# A nanobody against a secreted Micromonosporaceae protein

The starting design is a 119-residue nanobody (VHH) that rests all three CDR loops on a secreted protein from Micromonosporaceae, mainly on strands rich in aromatic side chains and on a neighboring acidic loop. The target sequence may be just one domain of that protein. All structures and binding outcomes here come from computation, and none has been measured.

Target sequence: MSGMRRLAYAAATTLLALGGTAIATTPAQAAPPGCWYGDGHYQQAGGFITGYRYWFCEDGNDIPLSVSVQRYLSPGVYETVASGSGEATYYCGGTAYNVYRTTGTSDFAILCS

Starting design: QVQLAETGGGLVQPGGARTLSCAASESIKKFFALGWYRQAPGKPRELVAEITKKGTERYGDSLKGRFTISRDNAANTVNLQMNNLAPEDTALYYCNAERLLRGEWYDYWGQGTQVTVSS

Numbering runs sequentially along each chain and follows no antibody scheme. In CDR1, the binder's Lys29 and Lys30 meet the target loop from Asp59 to Asn61, while its Phe32 lies against target Tyr52, Tyr54 and Phe56. CDR2 reaches from target Tyr42 and Phe48 to Glu87, and its Lys53 forms a salt bridge with target Asp62. CDR3 covers target Trp36, Phe56 and Glu58, and also touches Arg5 near the target's N-terminus.

Each mutant carries one substitution in the binder and is compared with the template, meaning the best design up to that point.

## 1. Glutamine in place of Lys54

The binder is modified with glutamine in place of Lys54, and its predicted affinity rises. In CDR2, the lysine packs against target Glu87 and hydrogen-bonds to the backbone of target Ser85, while its own backbone bonds to Glu87. Glutamine keeps all of this and adds a hydrogen bond to target Tyr54. The binder's Arg58 also gains contacts with target Gln43 and Gln44.

An amide can both donate and accept hydrogen bonds, which probably suits this polar spot. This mutant becomes the template.

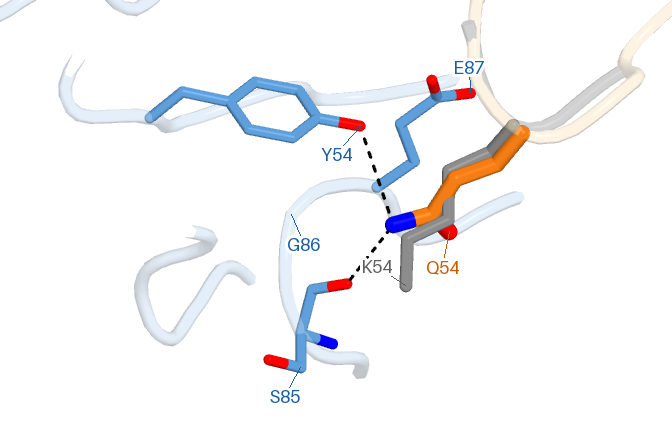
Glutamine (orange) in place of Lys54 (gray), with target Tyr54, Ser85 and Glu87 in blue. Each close-up shows one of several predicted models, with close polar atoms joined by dashes; some don't hold up in repeat predictions, and the text doesn't count them.

## 2. Glutamate in place of Trp105

With glutamate in place of Trp105, predicted binding goes down sharply. The CDR3 tryptophan lies against target Tyr9, Tyr52 and Phe56. Glutamate gives up those rings for a salt bridge and a backbone hydrogen bond with target Arg6. The pose shifts, and the binder's Thr56 loses touch with target Tyr42 and Phe48. A new charge pair is apparently poor compensation for a large ring on an aromatic surface.

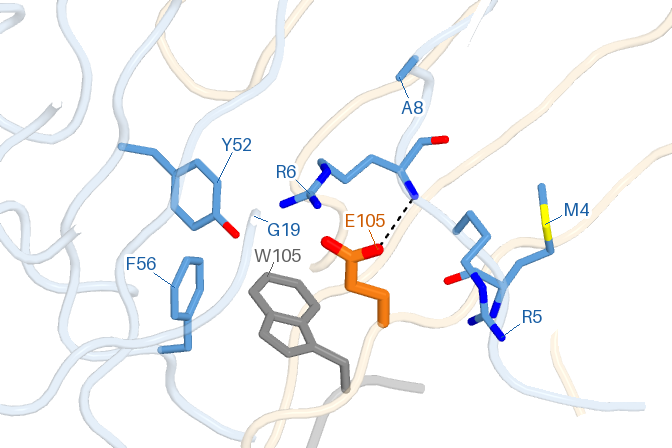
Glutamate in place of Trp105, with target Arg6, Tyr52 and Phe56.

## 3. Alanine in place of Arg58

The takeaway for alanine in place of Arg58 is that computed binding holds steady. This CDR2 arginine packs on target Tyr42, Gln44 and Phe48 and hydrogen-bonds to the backbone of Gln43, but it also sits near the like charge of target Arg6. Alanine keeps only the Phe48 contact. Lost packing and relief from repulsion may roughly cancel. The template stays as it is.

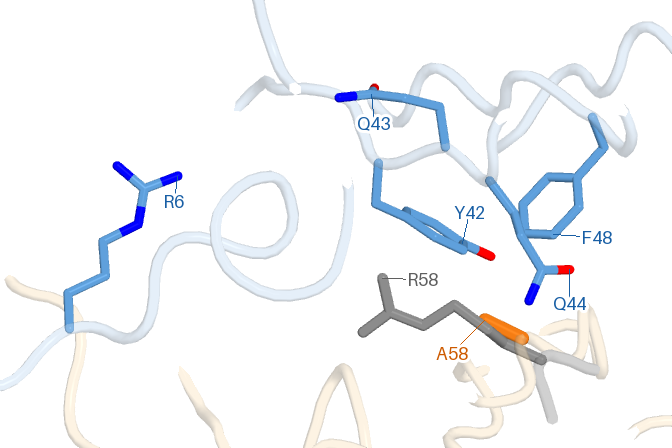
Alanine in place of Arg58, with target Arg6, Tyr42, Gln43, Gln44 and Phe48.

## 4. Tyrosine in place of Arg99

Assessed with tyrosine in place of Arg99, the binder is predicted to underperform the template by a wide margin. In CDR3, the arginine hydrogen-bonds to the backbone of target Glu58. The mutant cannot be placed on the target with confidence, so its contacts are unknown. A rigid ring may be unable to stand in for a long, flexible hydrogen-bond donor.

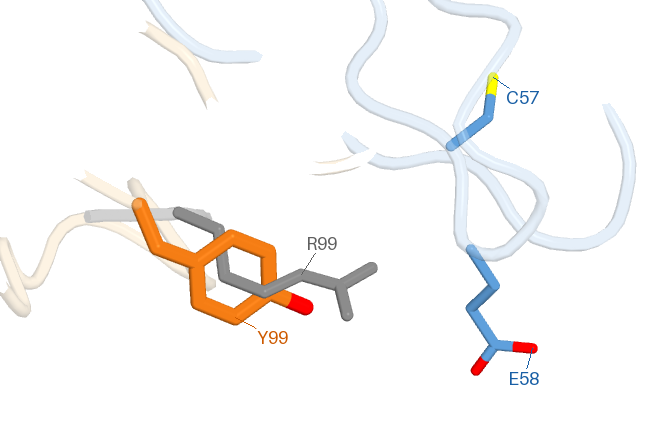
Tyrosine in place of Arg99, with target Cys57 and Glu58.

## 5. Lysine in place of Arg102

For the binder carrying lysine in place of Arg102, modelled association is on par with the template. The CDR3 arginine rests on target Trp36 and forms a salt bridge with target Glu58. Lysine keeps the packing and the positive charge but loses the bridge, which suggests that this particular pairing is dispensable. Arg102 is retained.

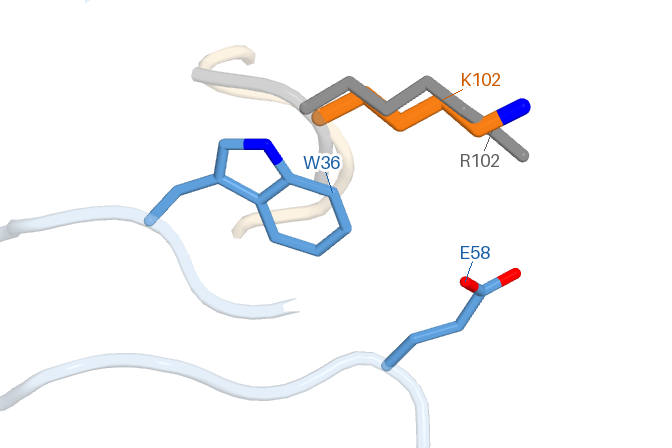
Lysine in place of Arg102, with target Trp36 and Glu58.

## 6. Aspartate in place of Glu98

The mutant with aspartate in place of Glu98 looks, in the prediction, like neither a better nor a worse binder than the template. The CDR3 glutamate packs and forms a salt bridge with target Arg6. The shorter aspartate does the same and also pairs with target Arg5. Exposed salt bridges often contribute little, which may be true here. The substitution is not kept.

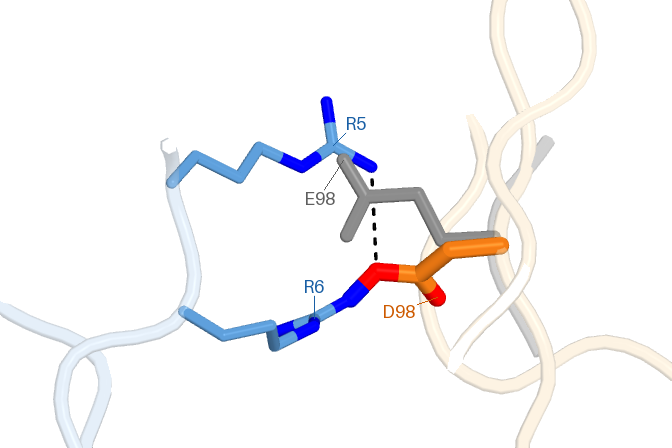
Aspartate in place of Glu98, with target Arg5 and Arg6.

## 7. Lysine in place of Arg58

Putting lysine in place of Arg58 raises the predicted affinity. Lysine preserves the packing on target Tyr42, Gln44 and Phe48 and the hydrogen bond to the Gln43 backbone, without arginine's close approach to target Arg6. The binder's Thr56 also gains a hydrogen bond to target Thr89.

Alanine avoids the like charge too, but sacrifices most of the contacts. Lysine seems to offer the relief without that cost, and this mutant becomes the template.

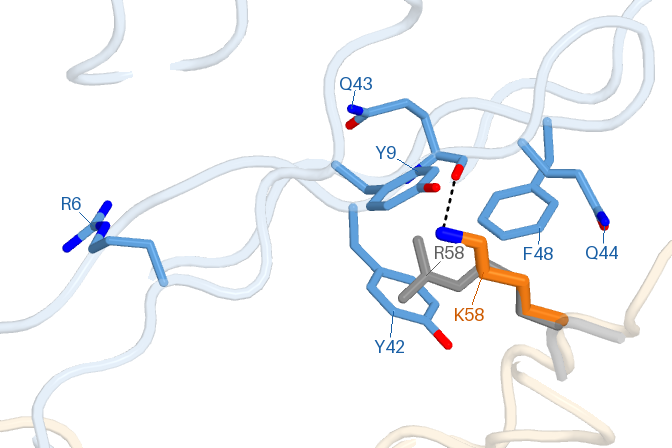
Lysine in place of Arg58, with target Arg6, Tyr42, Gln43, Gln44 and Phe48.

## 8. Leucine in place of Arg102

With leucine in place of Arg102, computed binding drops steeply. Leucine still touches target Trp36 but has no salt bridge to target Glu58. Elsewhere, the binder's Phe32 loses target Glu87, its Lys53 loses target Tyr54, and its Thr56 switches its hydrogen bond from target Thr89 to Glu87.

The missing bridge is not a sufficient explanation, since lysine also lacks it. A positive charge near the acidic loop may matter, or a long, unbranched shape.

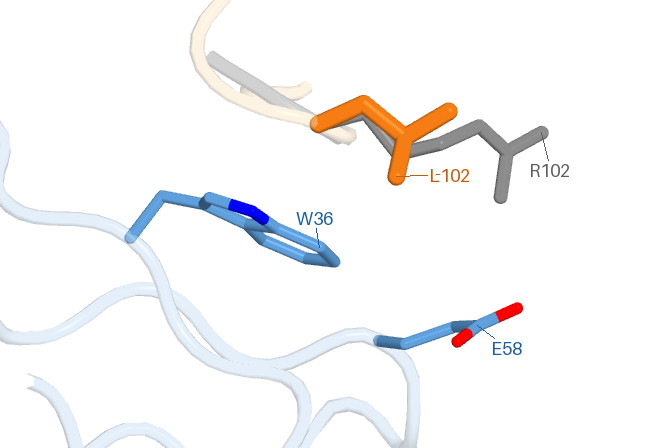
Leucine in place of Arg102, with target Trp36 and Glu58.

## 9. Serine in place of Tyr59

For serine in place of Tyr59, the prediction is that binding holds steady. This CDR2 position hydrogen-bonds to target Gln44 through its own backbone, and serine does so just as tyrosine does. The ring appears to add little, and the template is unchanged.

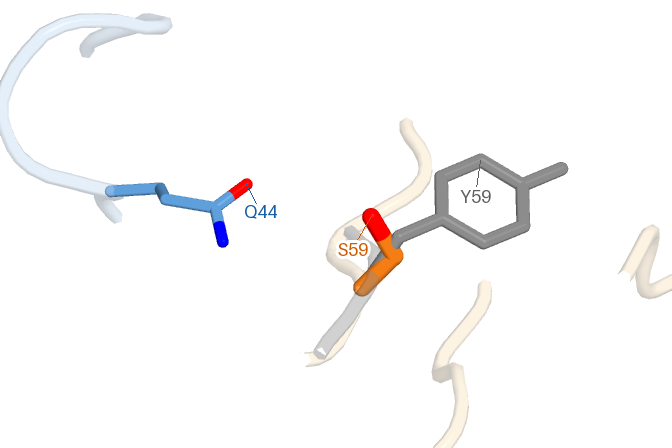
Serine in place of Tyr59, with target Gln44.

## 10. Leucine in place of Ala33

With leucine in place of Ala33, the binder is predicted to outperform the template. The small CDR1 alanine makes no lasting contact, whereas leucine reaches the ring of target Tyr42. The binder's Arg99 also gains a hydrogen bond to the backbone of target Cys57. The larger hydrophobic side chain probably fills unused space beside the aromatic surface. This mutant becomes the template.

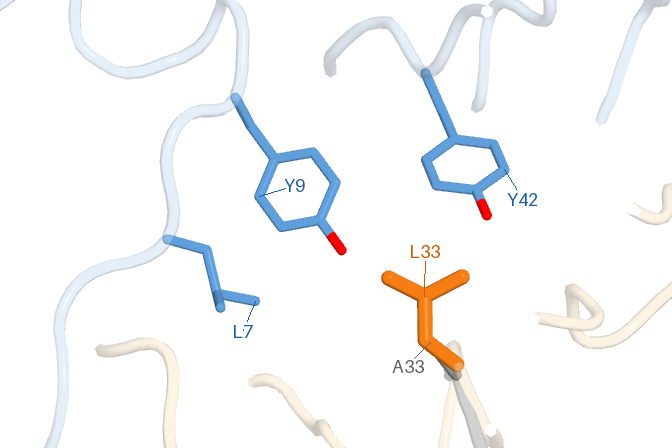
Leucine in place of Ala33, with target Leu7, Tyr9 and Tyr42.

## 11. Tyrosine in place of Arg99, alongside Leu33

For the binder carrying tyrosine in place of Arg99, now on the Leu33 template, modelled association is strongly disfavored. Arginine here bonds to the backbone of target Cys57 and Glu58, while tyrosine finds no lasting partner. The pose shifts, and the binder's Lys29 and Lys30 lose contacts along the target loop from Asp59 to Asn61. Together with mutant 4, this suggests that Arg99 helps hold the nanobody in register.

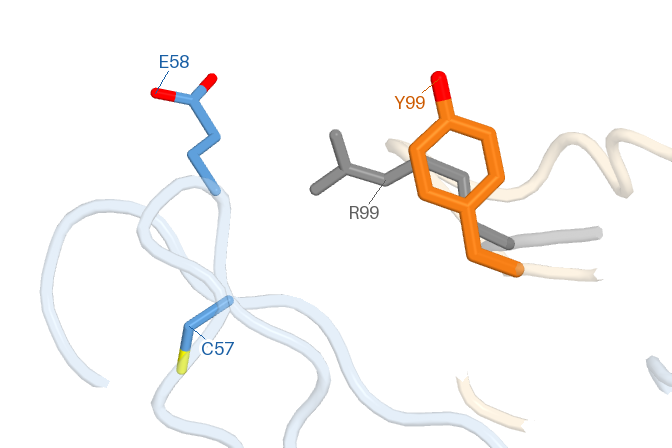
Tyrosine in place of Arg99, with target Cys57 and Glu58.

## 12. Tyrosine in place of Phe32

The mutant with tyrosine in place of Phe32 is expected to bind about as well as the template. Either ring sits against target Tyr52, Tyr54, Phe56 and Glu87, and the added hydroxyl hydrogen-bonds to Glu87. That bond may only repay the cost of removing water from the two polar groups. Phe32 stays.

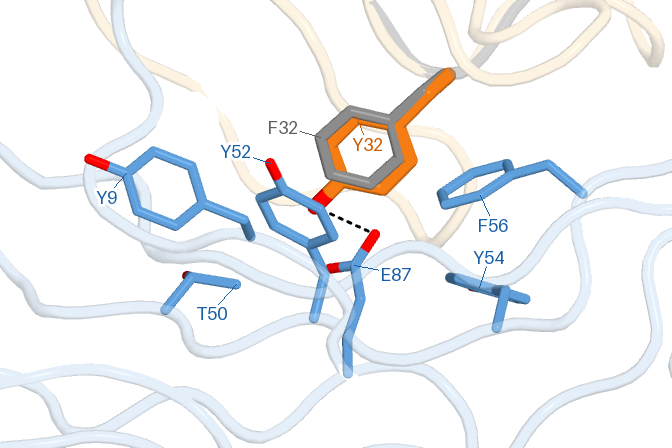
Tyrosine in place of Phe32, with target Tyr52, Tyr54, Phe56 and Glu87.

## 13. Glutamate in place of Asp107

The binder is modified with glutamate in place of Asp107, and its predicted affinity holds steady. In this template, the CDR3 aspartate has no consistent contact. The longer glutamate only grazes target Met1, Ser2, Gly3 and Arg6, probably too lightly to matter. It is not carried forward.

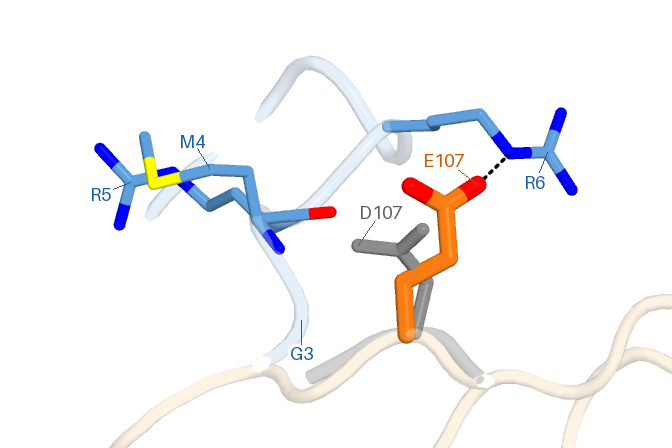
Glutamate in place of Asp107, with target Gly3, Met4, Arg5 and Arg6.

## 14. Threonine in place of Lys58

With threonine in place of Lys58, predicted binding goes down. Threonine touches only target Phe48, giving up lysine's packing on target Tyr42 and Gln44 and its bond to the Gln43 backbone. The binder's Thr56 also loses its contact with Phe48.

Reach appears to count here. A short side chain can match arginine, with its probable charge penalty, yet fall behind lysine.

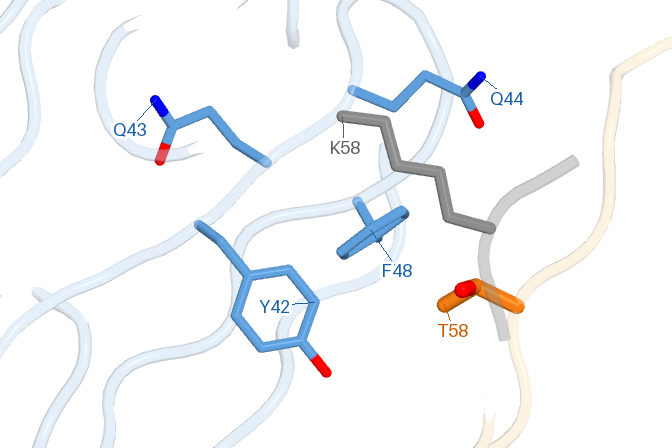
Threonine in place of Lys58, with target Tyr42, Gln43, Gln44 and Phe48.

## 15. Phenylalanine in place of Leu33

The takeaway for phenylalanine in place of Leu33 is that computed binding barely changes. The ring keeps leucine's contact with target Tyr42 and extends to target Arg6 and Tyr52. Covering Tyr42 may supply most of what this position can offer, so the template keeps leucine.

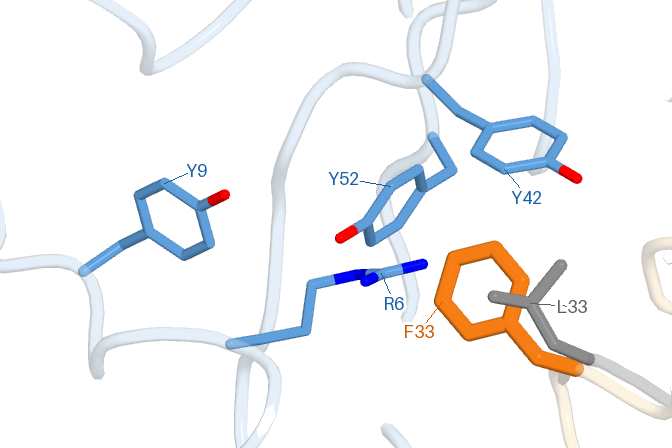
Phenylalanine in place of Leu33, with target Arg6, Tyr42 and Tyr52.

## 16. Phenylalanine in place of Glu98

Assessed with phenylalanine in place of Glu98, the binder is predicted to perform like the template. The glutamate no longer has a stable target contact in this design. Phenylalanine reaches target Tyr9, while the binder's Lys29 stops packing on target Gly60. With either acid or a ring tolerated, position 98 seems peripheral, and Glu98 remains.

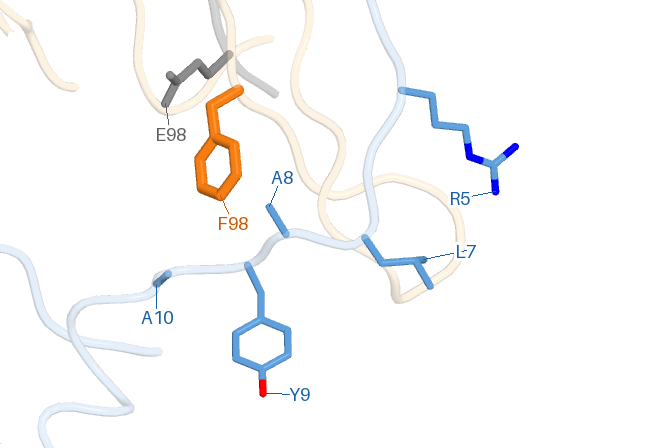
Phenylalanine in place of Glu98, with target Arg5, Leu7 and Tyr9.

## 17. Tyrosine in place of Lys29

For the binder carrying tyrosine in place of Lys29, modelled association is far less favorable than for the template. Like the CDR1 lysine, tyrosine packs on target Gly60 and hydrogen-bonds to target Asn61, and it adds packing on Asn61. However, the pose shifts. The binder's Lys30 loses target Gly60, its Phe32 loses target Glu87, and its Glu50 loses a hydrogen bond to target Tyr42.

The local contacts do not explain the drop. Added bulk, or the loss of positive charge beside an acidic loop, may be responsible.

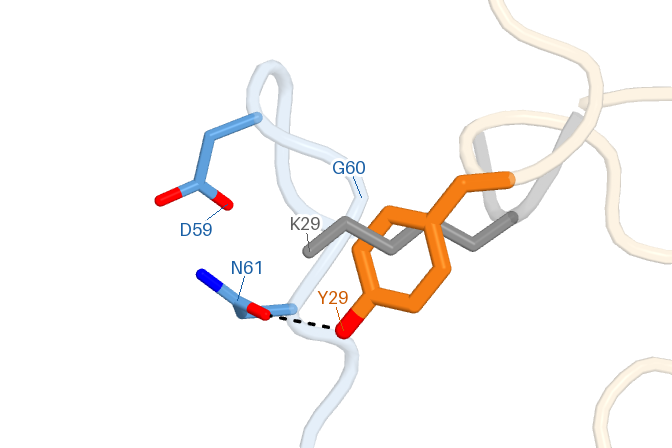
Tyrosine in place of Lys29, with target Asp59, Gly60 and Asn61.

## 18. Asparagine in place of Tyr59

The mutant with asparagine in place of Tyr59 looks much like the template in predicted binding. As with serine, the hydrogen bond from the binder's backbone to target Gln44 survives, again suggesting that the side chain matters little. Tyr59 is retained.

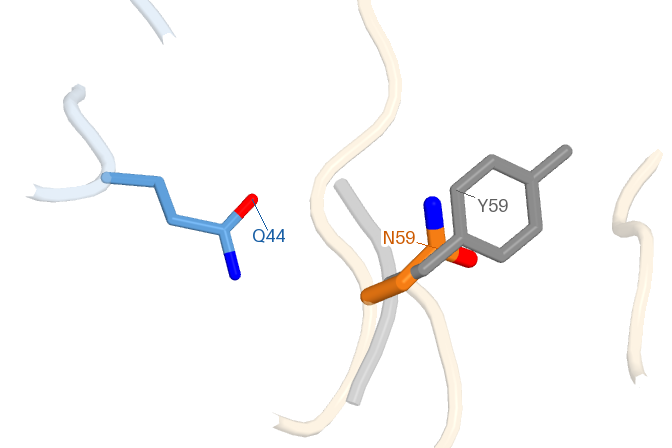
Asparagine in place of Tyr59, with target Gln44.

## 19. Tryptophan in place of Glu104

Putting tryptophan in place of Glu104 leaves the predicted affinity about level. The CDR3 glutamate has no regular partner, while tryptophan lies against target Arg6. Such rings can pair well with arginine, but this contact at the edge of the interface seems to add little. The template is unchanged.

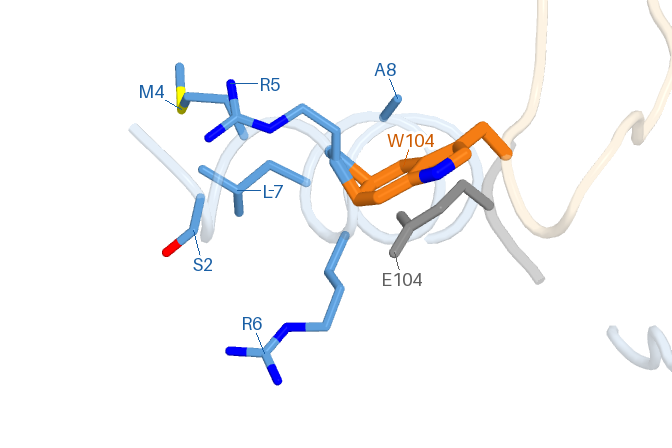
Tryptophan in place of Glu104, with target Arg5, Arg6 and Leu7.

## The resulting design

The best design is mutant 10, which carries glutamine in place of Lys54, lysine in place of Arg58 and leucine in place of Ala33. It is predicted to bind far better than the starting design, and its interface is modelled with confidence.

Final design: QVQLAETGGGLVQPGGARTLSCAASESIKKFFLLGWYRQAPGKPRELVAEITKQGTEKYGDSLKGRFTISRDNAANTVNLQMNNLAPEDTALYYCNAERLLRGEWYDYWGQGTQVTVSS

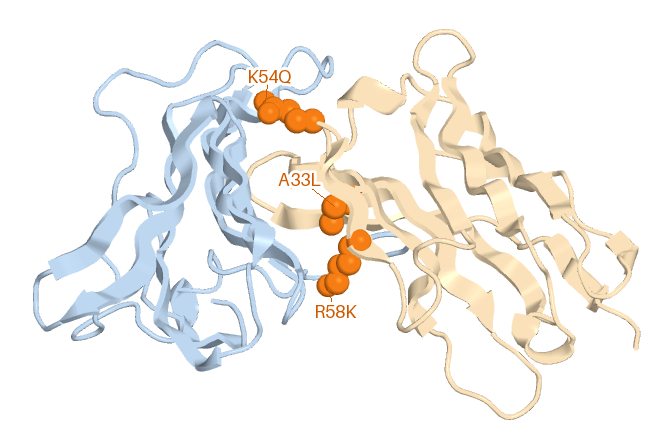
The whole final complex, with the target in pale blue, the binder in pale orange and the side chains that differ from the start as orange spheres.

## What this target wants from a binder

On the target's aromatic strands, the predictions favor hydrophobic cover. That means tryptophan at binder position 105 against target Tyr52 and Phe56, phenylalanine or tyrosine at 32, and leucine or phenylalanine at 33 against target Tyr42. The binder's Leu100 and Leu101 cover target Trp36, though neither is varied here.

Along the acidic loop from target Glu58 to Asp62, they favor long, positive side chains: lysine at binder position 29, arginine at 99, and arginine or lysine at 102. The binder's Lys30 and Lys53, also untested, fit this pattern. In CDR2, they favor glutamine at 54 for its hydrogen bonding, and lysine at 58 to reach target Tyr42, Gln43 and Gln44 without crowding Arg6.

The predictions argue against tyrosine at binder position 29 or 99, leucine at 102, glutamate at 105 and shortening Lys58. Binder positions 59, 98, 104 and 107 tolerate the substitutions tried, and extra contacts with the target's N-terminal stretch bring no clear predicted gain.